# Tuning a nanobody against an AraC family regulator

The surface this nanobody covers is a largely helical patch on an AraC family transcriptional regulator from Eubacteriales. Aromatic side chains lie there beside lysines and arginines, offering both nonpolar surface and positive charge.

Target sequence: MQKGACSNMDETFMKARAYLAQNYSDPELSLTDLCHYLGFSCSYFSTLFKQKTGLNYSHYITSLRLEQAARLLTDTDDTALSIGYQVGYSAPNYFSRAFKKFYGISPSRYREQNRVPTV

Starting nanobody: QVQLVESGGGLVQAGASLRLSCAASGSIDIDDYYTMGWYRQAPGKQRELVAAINTLFGPINYADSVKGRFTISRDRAKNMVYLQMNSLKPEDTAVYYCNFYDIEDGEDVESWGQGTQVTVSS

This is the structural model for those sequences.
């Protein structure tokens, strides 16, 4: 059993978040893919997505990718190049710029400032 | 172009507070996010991030050395960013620079203020 009108939308949104969390590392992931997965038109769903998350699709996926990138920079010795690919960026120069636009510093500076110098 | 004007620096004793302000003006793309923040540079050291704020959504980022003591905030209506600096230490002595960063047409768009001196005496 199920749900009233509110819980139907809550269930749809939970599926949306899970789908994005599982697939953000695919550089080809798009709002169209999400809408197709859920069975909605994109015009309808984009409005609902913004209402429910507070973010448009592009901003939401950017947050998932770059927050994970920040964790990888702190927790691993992987190169910024490798991290960019791991989180769904297909162009290393764009990853570095996107990271800086989001966090205010480059990936290498972020690592330097958020870790004890080791080598 | 974006112009940045800082204010609020000065000479204070250890343990005191200061509030820095940065006003942004010029060509700003309000339909998307950009980052503003504060960097500092002590004599003989590289410039380092102090705090950054995504101006529409997203994270606030602090250097570990200032977490719990400094708070960055913004007033969107005034295009202002603030840095509240509490429990100041002599190690916080530096020139503090306001920074703006965005990407337009695939190119970096970055602006810096002139800097404001913060000196913390022991």
């Amino acid at each position: 059993m199920q749900k009233g009108a509110c819980s139907n939308m809550d269930e749809t949104f939970m599926k949306a978040r899970a789908y994005l969390a599982q697939n953000y590392s695919d550089p080809e992931l798009s709002l169209t893919d999400l809408c197709h997965y859920l069975g909605f038109s994109c015009s309808y769903f984009s409005t609902l997505f913004k209402q429910k998350t507070g973010l448009n699709y592009s901003h939401y996926i950017t947050s998932l990718r770059l927050e994970q990138a920040a964790r990888l920079l702190t927790d691993t010795d992987d190169t910024a190049l490798s991290i960019g690919y791991q989180v769904g960026y297909s162009a290393p120069n764009y990853f570095s710029r996107a990271f800086k636009k989001f966090y205010g510093i480059s990936p290498s500076r972020y690592r330097e400032q958020n870790r004890v110098p080791t080598v | 172009q974006v112009q940045l004007v800082e204010s609020g620096g000065g000479l204070v004793q250890a343990g005191a507070s200061l509030r820095l302000s940065c006003a942004a003006s010029g060509s700003i793309d309000i339909d998307d996010y950009y980052t503003m923040g504060w960097y500092r540079q002590a004599p003989g050291k590289q410039r380092e991030l102090v705090a950054a704020i995504n101006t529409l959504f997203g994270p606030i980022n602090y250097a570990d050395s200032v977490k719990g003591r400094f708070t960055i905030s913004r007033d969107r209506a005034k295009n202002m960013v603030y840095l509240q600096m509490n429990s100041l230490k002599p190690e916080d002595t530096a020139v503090y620079y306001c920074n703006f960063y965005d990407i337009e047409d695939g190119e970096d768009v970055e602006s810096w203020g002139q800097g404001t001196q913060v000196t913390v005496s022991s």

Both chains are numbered sequentially, without an antibody numbering scheme. Every structure and outcome here is computed, and none is measured. Each step mutates the nanobody and compares it with the template, the best design so far.

## Step 1: Y33->P + D108->N

In CDR1, Y33 rests against target H59, K101 and F102, while D108 in CDR3 forms a salt bridge with target R97. The pair is predicted to impair binding severely, and no reliable complex emerges. Proline removes the aromatic ring and constrains the backbone, and asparagine removes the charge. Either could contribute.

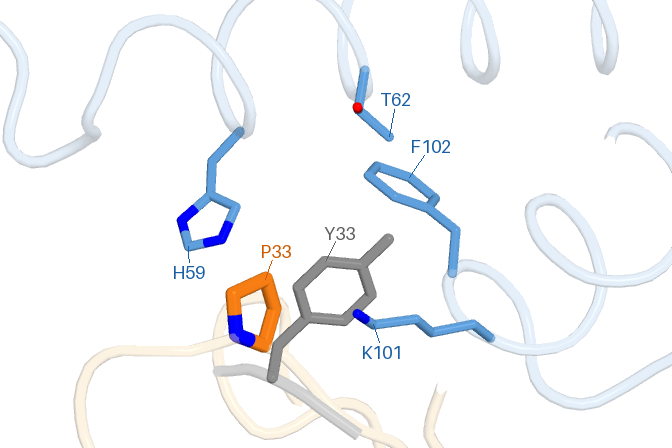
Y33->P near target H59, T62, K101 and F102, with the old side chain gray, the new one orange and target residues blue. The close-ups each come from a single predicted structure, whose polar contacts are dashed; the text goes by what most predictions agree on, which may be fewer bonds.

## Step 2: F57->Y + G106->L

F57 in CDR2 lies against target L55, H59 and F102, and the backbone of G106 in CDR3 hydrogen-bonds to target R97. Predicted binding is greatly impaired, leaving the placement uncertain. The added hydroxyl may fit poorly, or leucine may disfavor a loop shape that glycine allows.

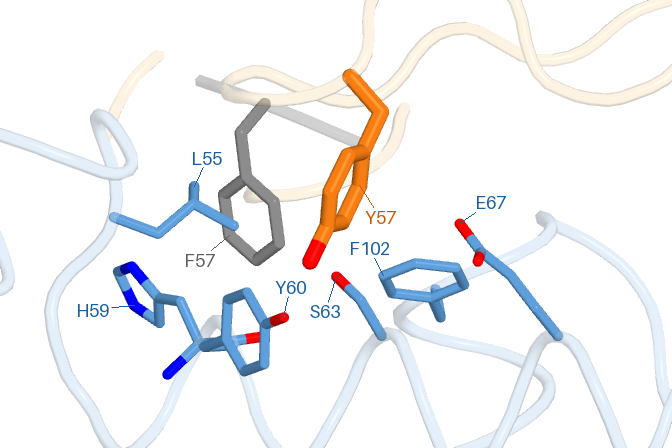
F57->Y, overlaid on the earlier pose, near target L55, H59, S63 and F102.

## Step 3: N54->L + Y101->Q

N54 in CDR2 only grazes target K101 and F102, whereas Y101 in CDR3 leans on target K100 and K101. These mutations are predicted to impair binding sharply, with no trustworthy pose. Lysine's long hydrocarbon stem suits an aromatic neighbor, which glutamine may replace poorly.

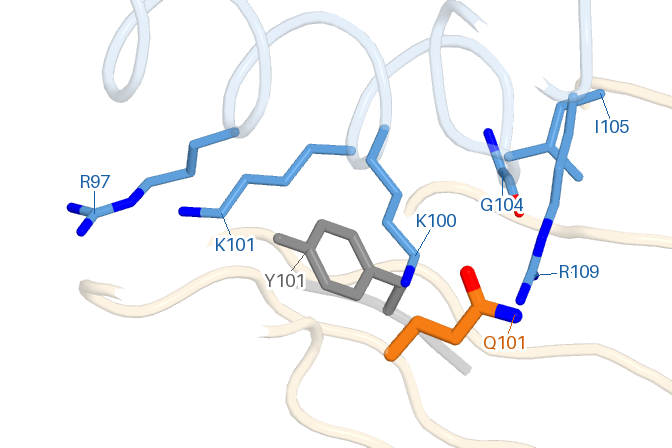
Y101->Q near target R97, K100 and K101.

## Step 4: Y33->F + P59->I

Y33 contacts target H59, K101 and F102, and P59 in CDR2 meets target F102 and Y103. Together the mutations are predicted to improve binding, and this design becomes the template.

Both new residues keep those partners, and F33 adds a backbone hydrogen bond to target K101. Elsewhere, L56 reaches target H59, N61 hydrogen-bonds to target Q113, and I103 touches target A98. The loops may settle more closely, though neither mutation can be credited alone.

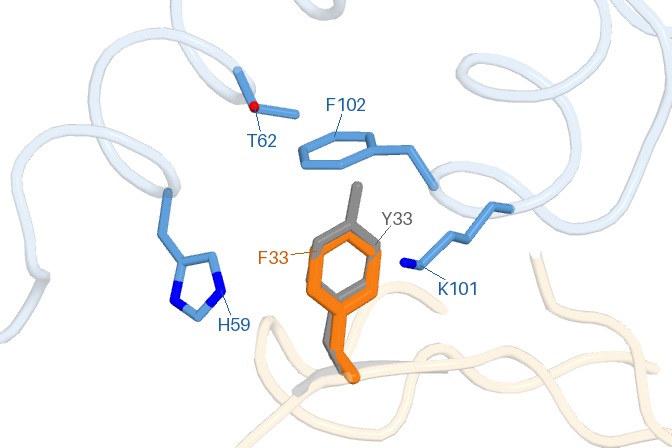
Y33->F near target H59, T62, K101 and F102.

## Step 5: N54->V + N61->L

In the new template, N54 hydrogen-bonds to the backbone of target F102. N61, also in CDR2, touches target I105 and hydrogen-bonds to target Q113. A large impairment of binding is predicted, and the complex cannot be placed reliably. Neither replacement side chain can hydrogen-bond, which may explain the loss.

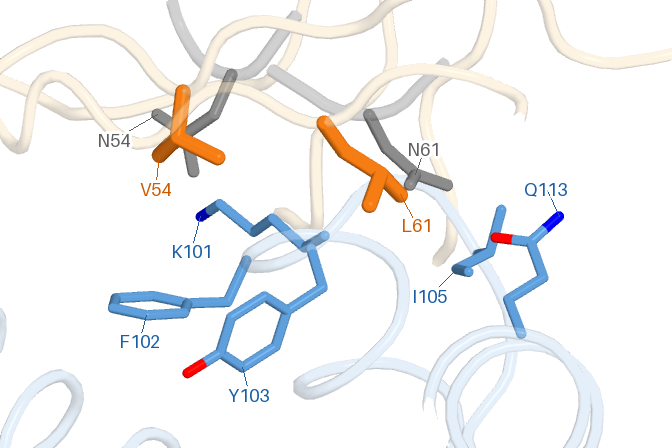
N54->V + N61->L near target F102, Y103, I105 and Q113.

## Step 6: F57->I + Y101->W

F57 covers target L55, H59, S63 and F102, while Y101 lies along target K100 and K101. This combination is predicted to impair binding heavily and yields no dependable pose. Both replacements are largely nonpolar, so shape may matter at one or both sites.

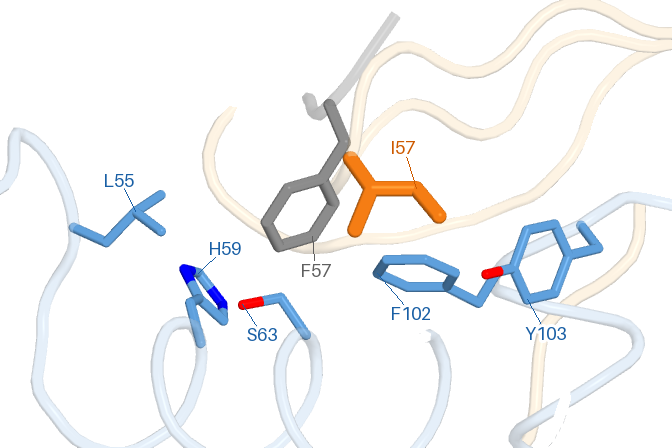
F57->I, overlaid on the earlier pose, near target L55, H59, S63 and F102.

## Step 7: I30->K + T35->I

Within CDR1, I30 has no lasting target contact, and T35 hydrogen-bonds to the backbone of target K101. Binding is predicted to improve, so both mutations enter the template.

I35 trades the hydrogen bond for nonpolar contact with target K101 and G104, while I103 loses target A98. Glycine leaves room that isoleucine may fill well. K30 makes no persistent contact, but an indirect contribution remains possible.

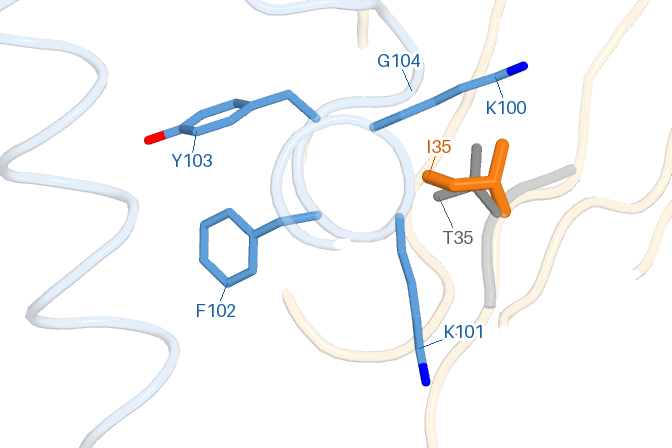
T35->I near target K101, F102 and G104.

## Step 8: F33->L + N54->Y

F33 sits against target H59, K101 and F102, and N54 bonds to the target F102 backbone. The prediction is severely impaired binding, without a credible pose. Leucine lacks the flat ring, and tyrosine may be too bulky for the asparagine's place.

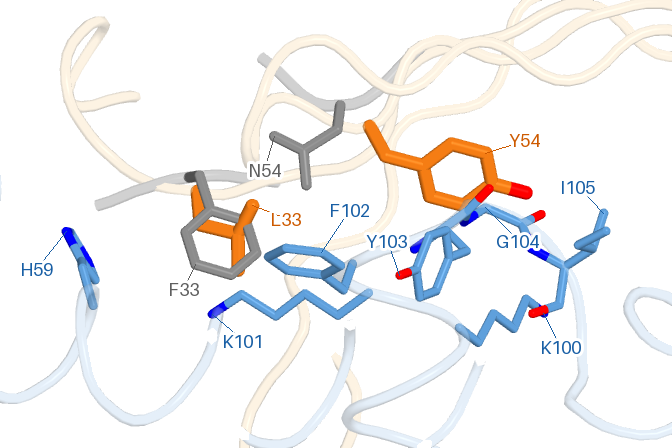
F33->L + N54->Y, overlaid on the earlier pose, near target H59, K101 and F102.

## Step 9: D32->I + G106->D

D32 in CDR1 hydrogen-bonds to target H59 and forms a salt bridge with target K101. The G106 backbone bonds to target R97. Changing both is predicted to impair binding greatly, and no convincing complex forms. Isoleucine cannot supply the aspartate's polar bonds, and losing glycine may again strain CDR3.

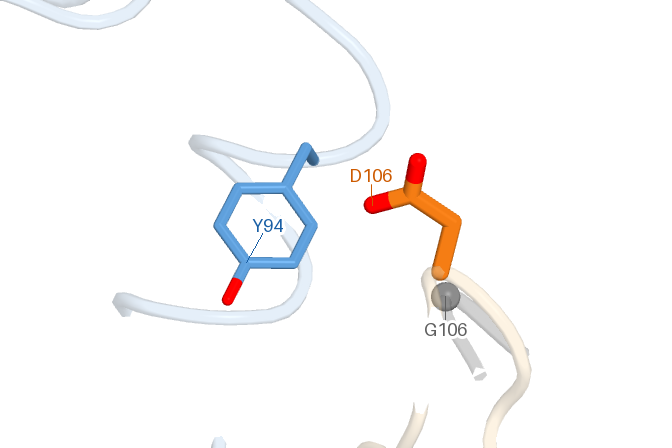
G106->D near target Y94.

## Step 10: F33->D + F57->K

The rings of F33 and F57 share target H59 and F102. Exchanging them for charges is predicted to impair binding strongly.

D33 hydrogen-bonds to target H59 and forms a salt bridge with target K101, but loses target F102, and D32 gives up its own bonds. K57 pairs with target E67 but leaves target L55 and H59. The new salt bridges apparently cannot repay these losses.

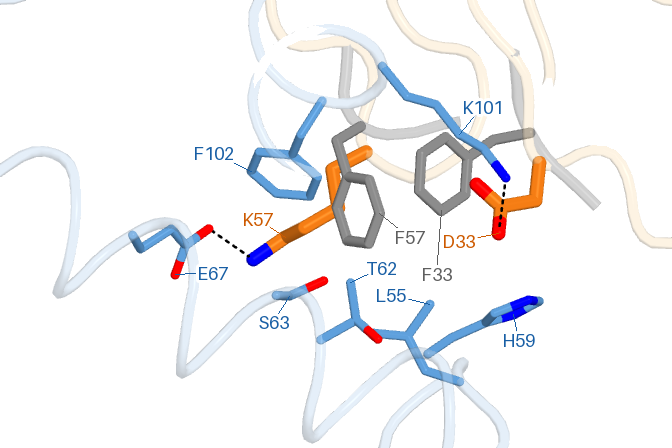
F33->D + F57->K near target L55, H59, E67, K101 and F102.

## Step 11: D32->W + L56->H

D32 bonds to target H59 and K101, and L56 in CDR2 rests on that same histidine. Predicted binding is badly impaired, and the pose becomes unreliable. Tryptophan removes the charge and, together with the new histidine, may crowd this corner.

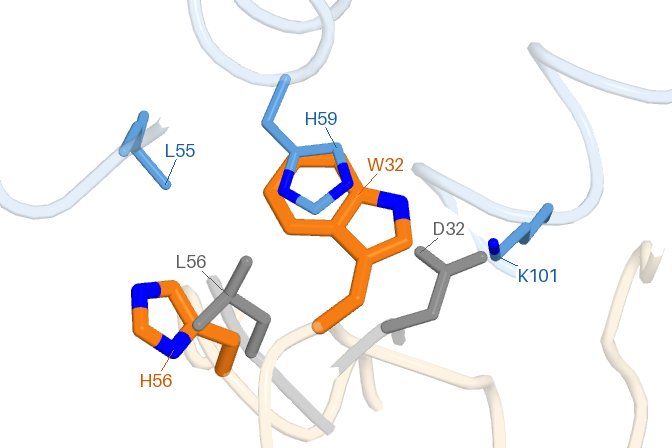
D32->W + L56->H near target L55, H59 and K101.

## Step 12: F33->Q + N54->R

F33 and N54 both engage target F102, through packing and a hydrogen bond respectively. Their replacement is predicted to impair binding severely, with no settled pose. Glutamine loses the ring, and arginine brings a long, positive side chain toward an already basic surface.

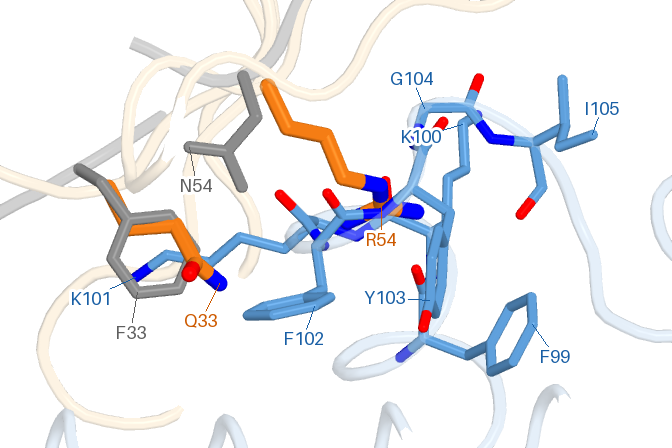
F33->Q + N54->R, overlaid on the earlier pose, near target K100, K101 and F102.

## Step 13: I103->H + D108->L

I103 in CDR3 contacts target Y94, R97 and K101. D108 lies against target R97 and forms a salt bridge with it. The pair is predicted to impair binding, though less drastically.

H103 keeps target Y94 and R97 but exchanges packing on target K101 for a backbone hydrogen bond. L108 scarcely reaches target R97. The lost packing, the lost charge or both may be responsible.

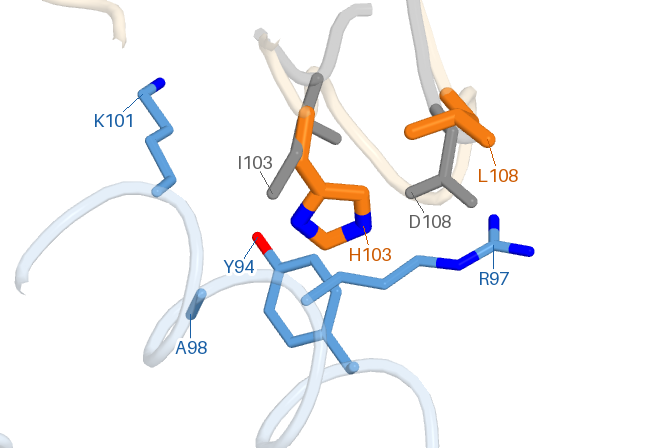
I103->H + D108->L near target Y94, R97, A98 and K101.

## Step 14: I59->P + D108->S

I59 meets target F102 and Y103, and D108 pairs with target R97. Binding is predicted to stay about the same, and the template is retained.

P59 keeps both aromatic partners, while S108 only brushes target R97. Unless the effects cancel, neither the isoleucine nor this salt bridge is essential. That casts more suspicion on P33 in step 1, and on H103 or leucine itself in step 13.

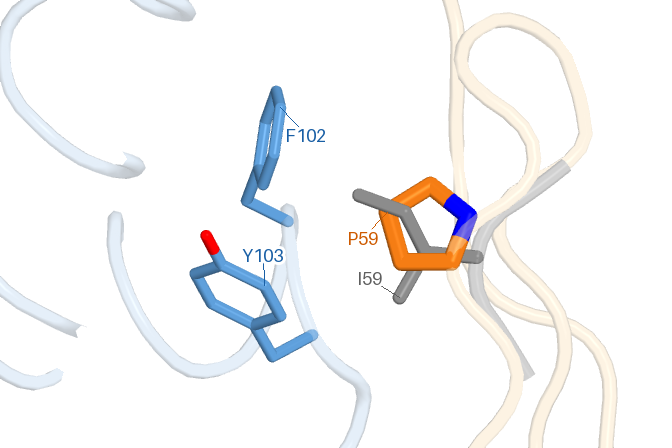
I59->P near target F102 and Y103.

## Step 15: D32->S + I35->T

D32 bonds to target H59 and K101, while I35 fits against target K101 and G104. These mutations are predicted to impair binding greatly.

T35 regains its hydrogen bond to the target K101 backbone and still touches target G104, but S32 loses both of the aspartate's bonds. Since earlier templates tolerate threonine, D32 seems the larger loss, although the effects are not separated.

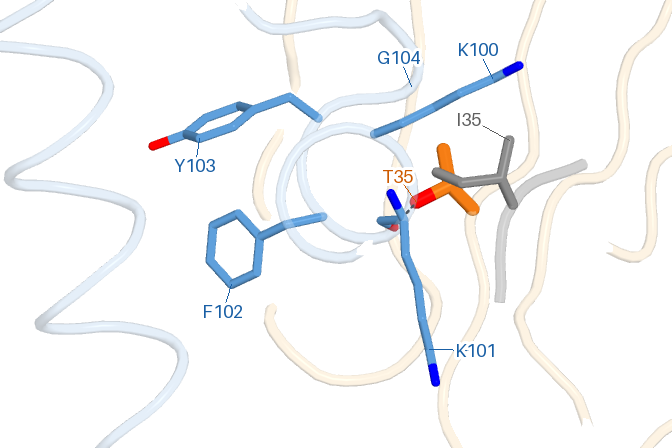
I35->T near target K101, F102 and G104.

## Step 16: A52->E + D102->E

A52 in CDR2 lightly touches target G104, and D102 in CDR3 forms a salt bridge with target K101. Severely impaired binding is predicted, with no reliable placement. Glutamate may not fit the alanine's space, and at position 102 its extra length could misplace the charge.

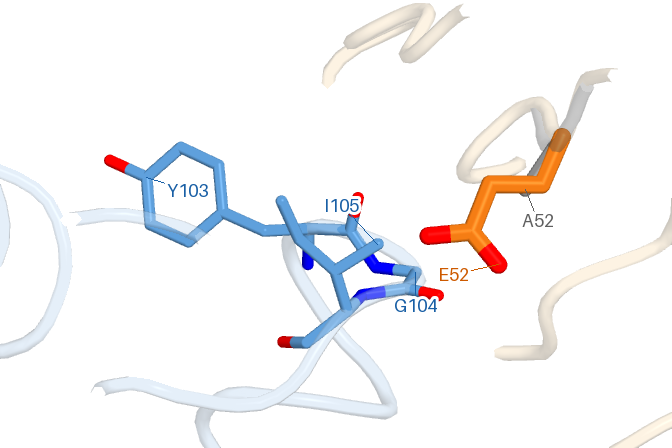
A52->E, overlaid on the earlier pose, near target Y103, G104 and I105.

## Step 17: F57->V + Y101->I

F57 spans target L55, H59, S63 and F102, and Y101 flanks target K100 and K101. The substitutions are predicted to impair binding sharply, leaving the pose in doubt. Short, branched side chains probably cannot cover what the rings do.

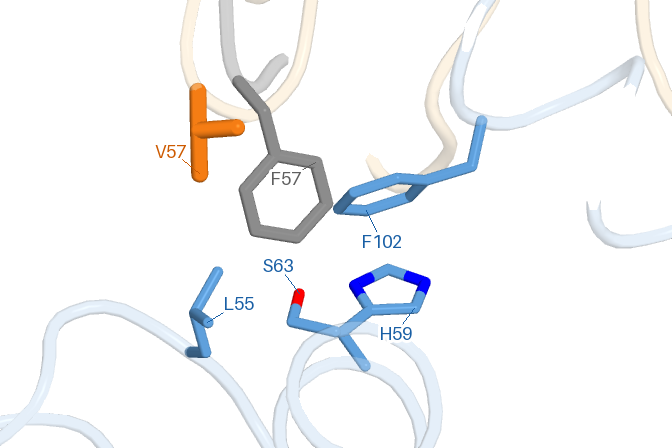
F57->V near target L55, H59, S63 and F102.

## Step 18: N61->F + I103->V

N61 now hydrogen-bonds to the backbone of target Y103 and touches target I105. I103 contacts target Y94, R97 and K101. The pair is predicted to improve binding and becomes the template.

F61 spreads across target I105, R109 and Q113, while V103 keeps target R97 and K101 but releases target Y94. The ring's wider coverage plausibly helps, though its effect is not isolated. Position 61 evidently can do without a side-chain hydrogen bond, which points toward N54->V in step 5.

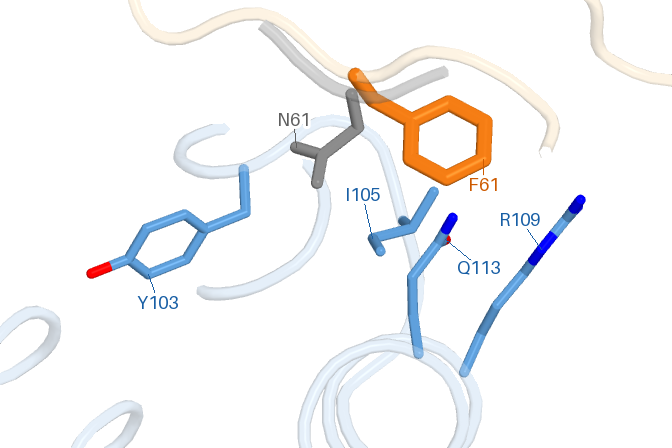
N61->F near target Y103, I105, R109 and Q113.

## The resulting design

The best design carries I30->K + Y33->F + T35->I + P59->I + N61->F + I103->V. It is predicted to bind far better than the starting nanobody, and its interface is modelled with confidence.

Final sequence: QVQLVESGGGLVQAGASLRLSCAASGSIDKDDFYIMGWYRQAPGKQRELVAAINTLFGIIFYADSVKGRFTISRDRAKNMVYLQMNSLKPEDTAVYYCNFYDVEDGEDVESWGQGTQVTVSS

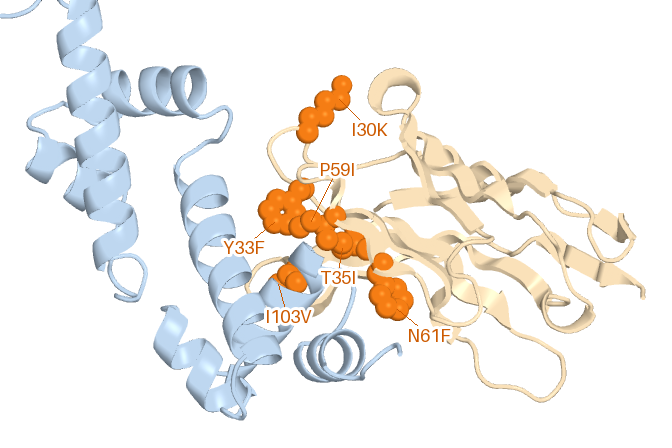
The final complex, with the target pale blue, the nanobody pale orange and side chains that differ from the start as orange spheres.

## What this target wants from a binder

The predictions favor nonpolar coverage around target H59, K101 and F102, supplied by binder F33 and F57, with binder Y101 along the target lysines. Binder I35 suits the space by target G104, and binder F61 extends coverage to target I105, R109 and Q113. Binder position 59 accepts isoleucine or proline, and position 103 isoleucine or valine.

They also favor short, well-placed polar groups: binder D32 and D102 for target K101, and binder N54 for the target F102 backbone. Target R97 engages the backbone of binder G106 and the acids of binder E107 and D108, although D108 appears dispensable.

Avoid trading the central rings for charged or smaller side chains, neutralizing binder D32, or enlarging binder positions 52 and 106. Even modest changes to binder N54, F57 and Y101 accompany large predicted losses. Because all mutations come in pairs, these preferences remain inferences.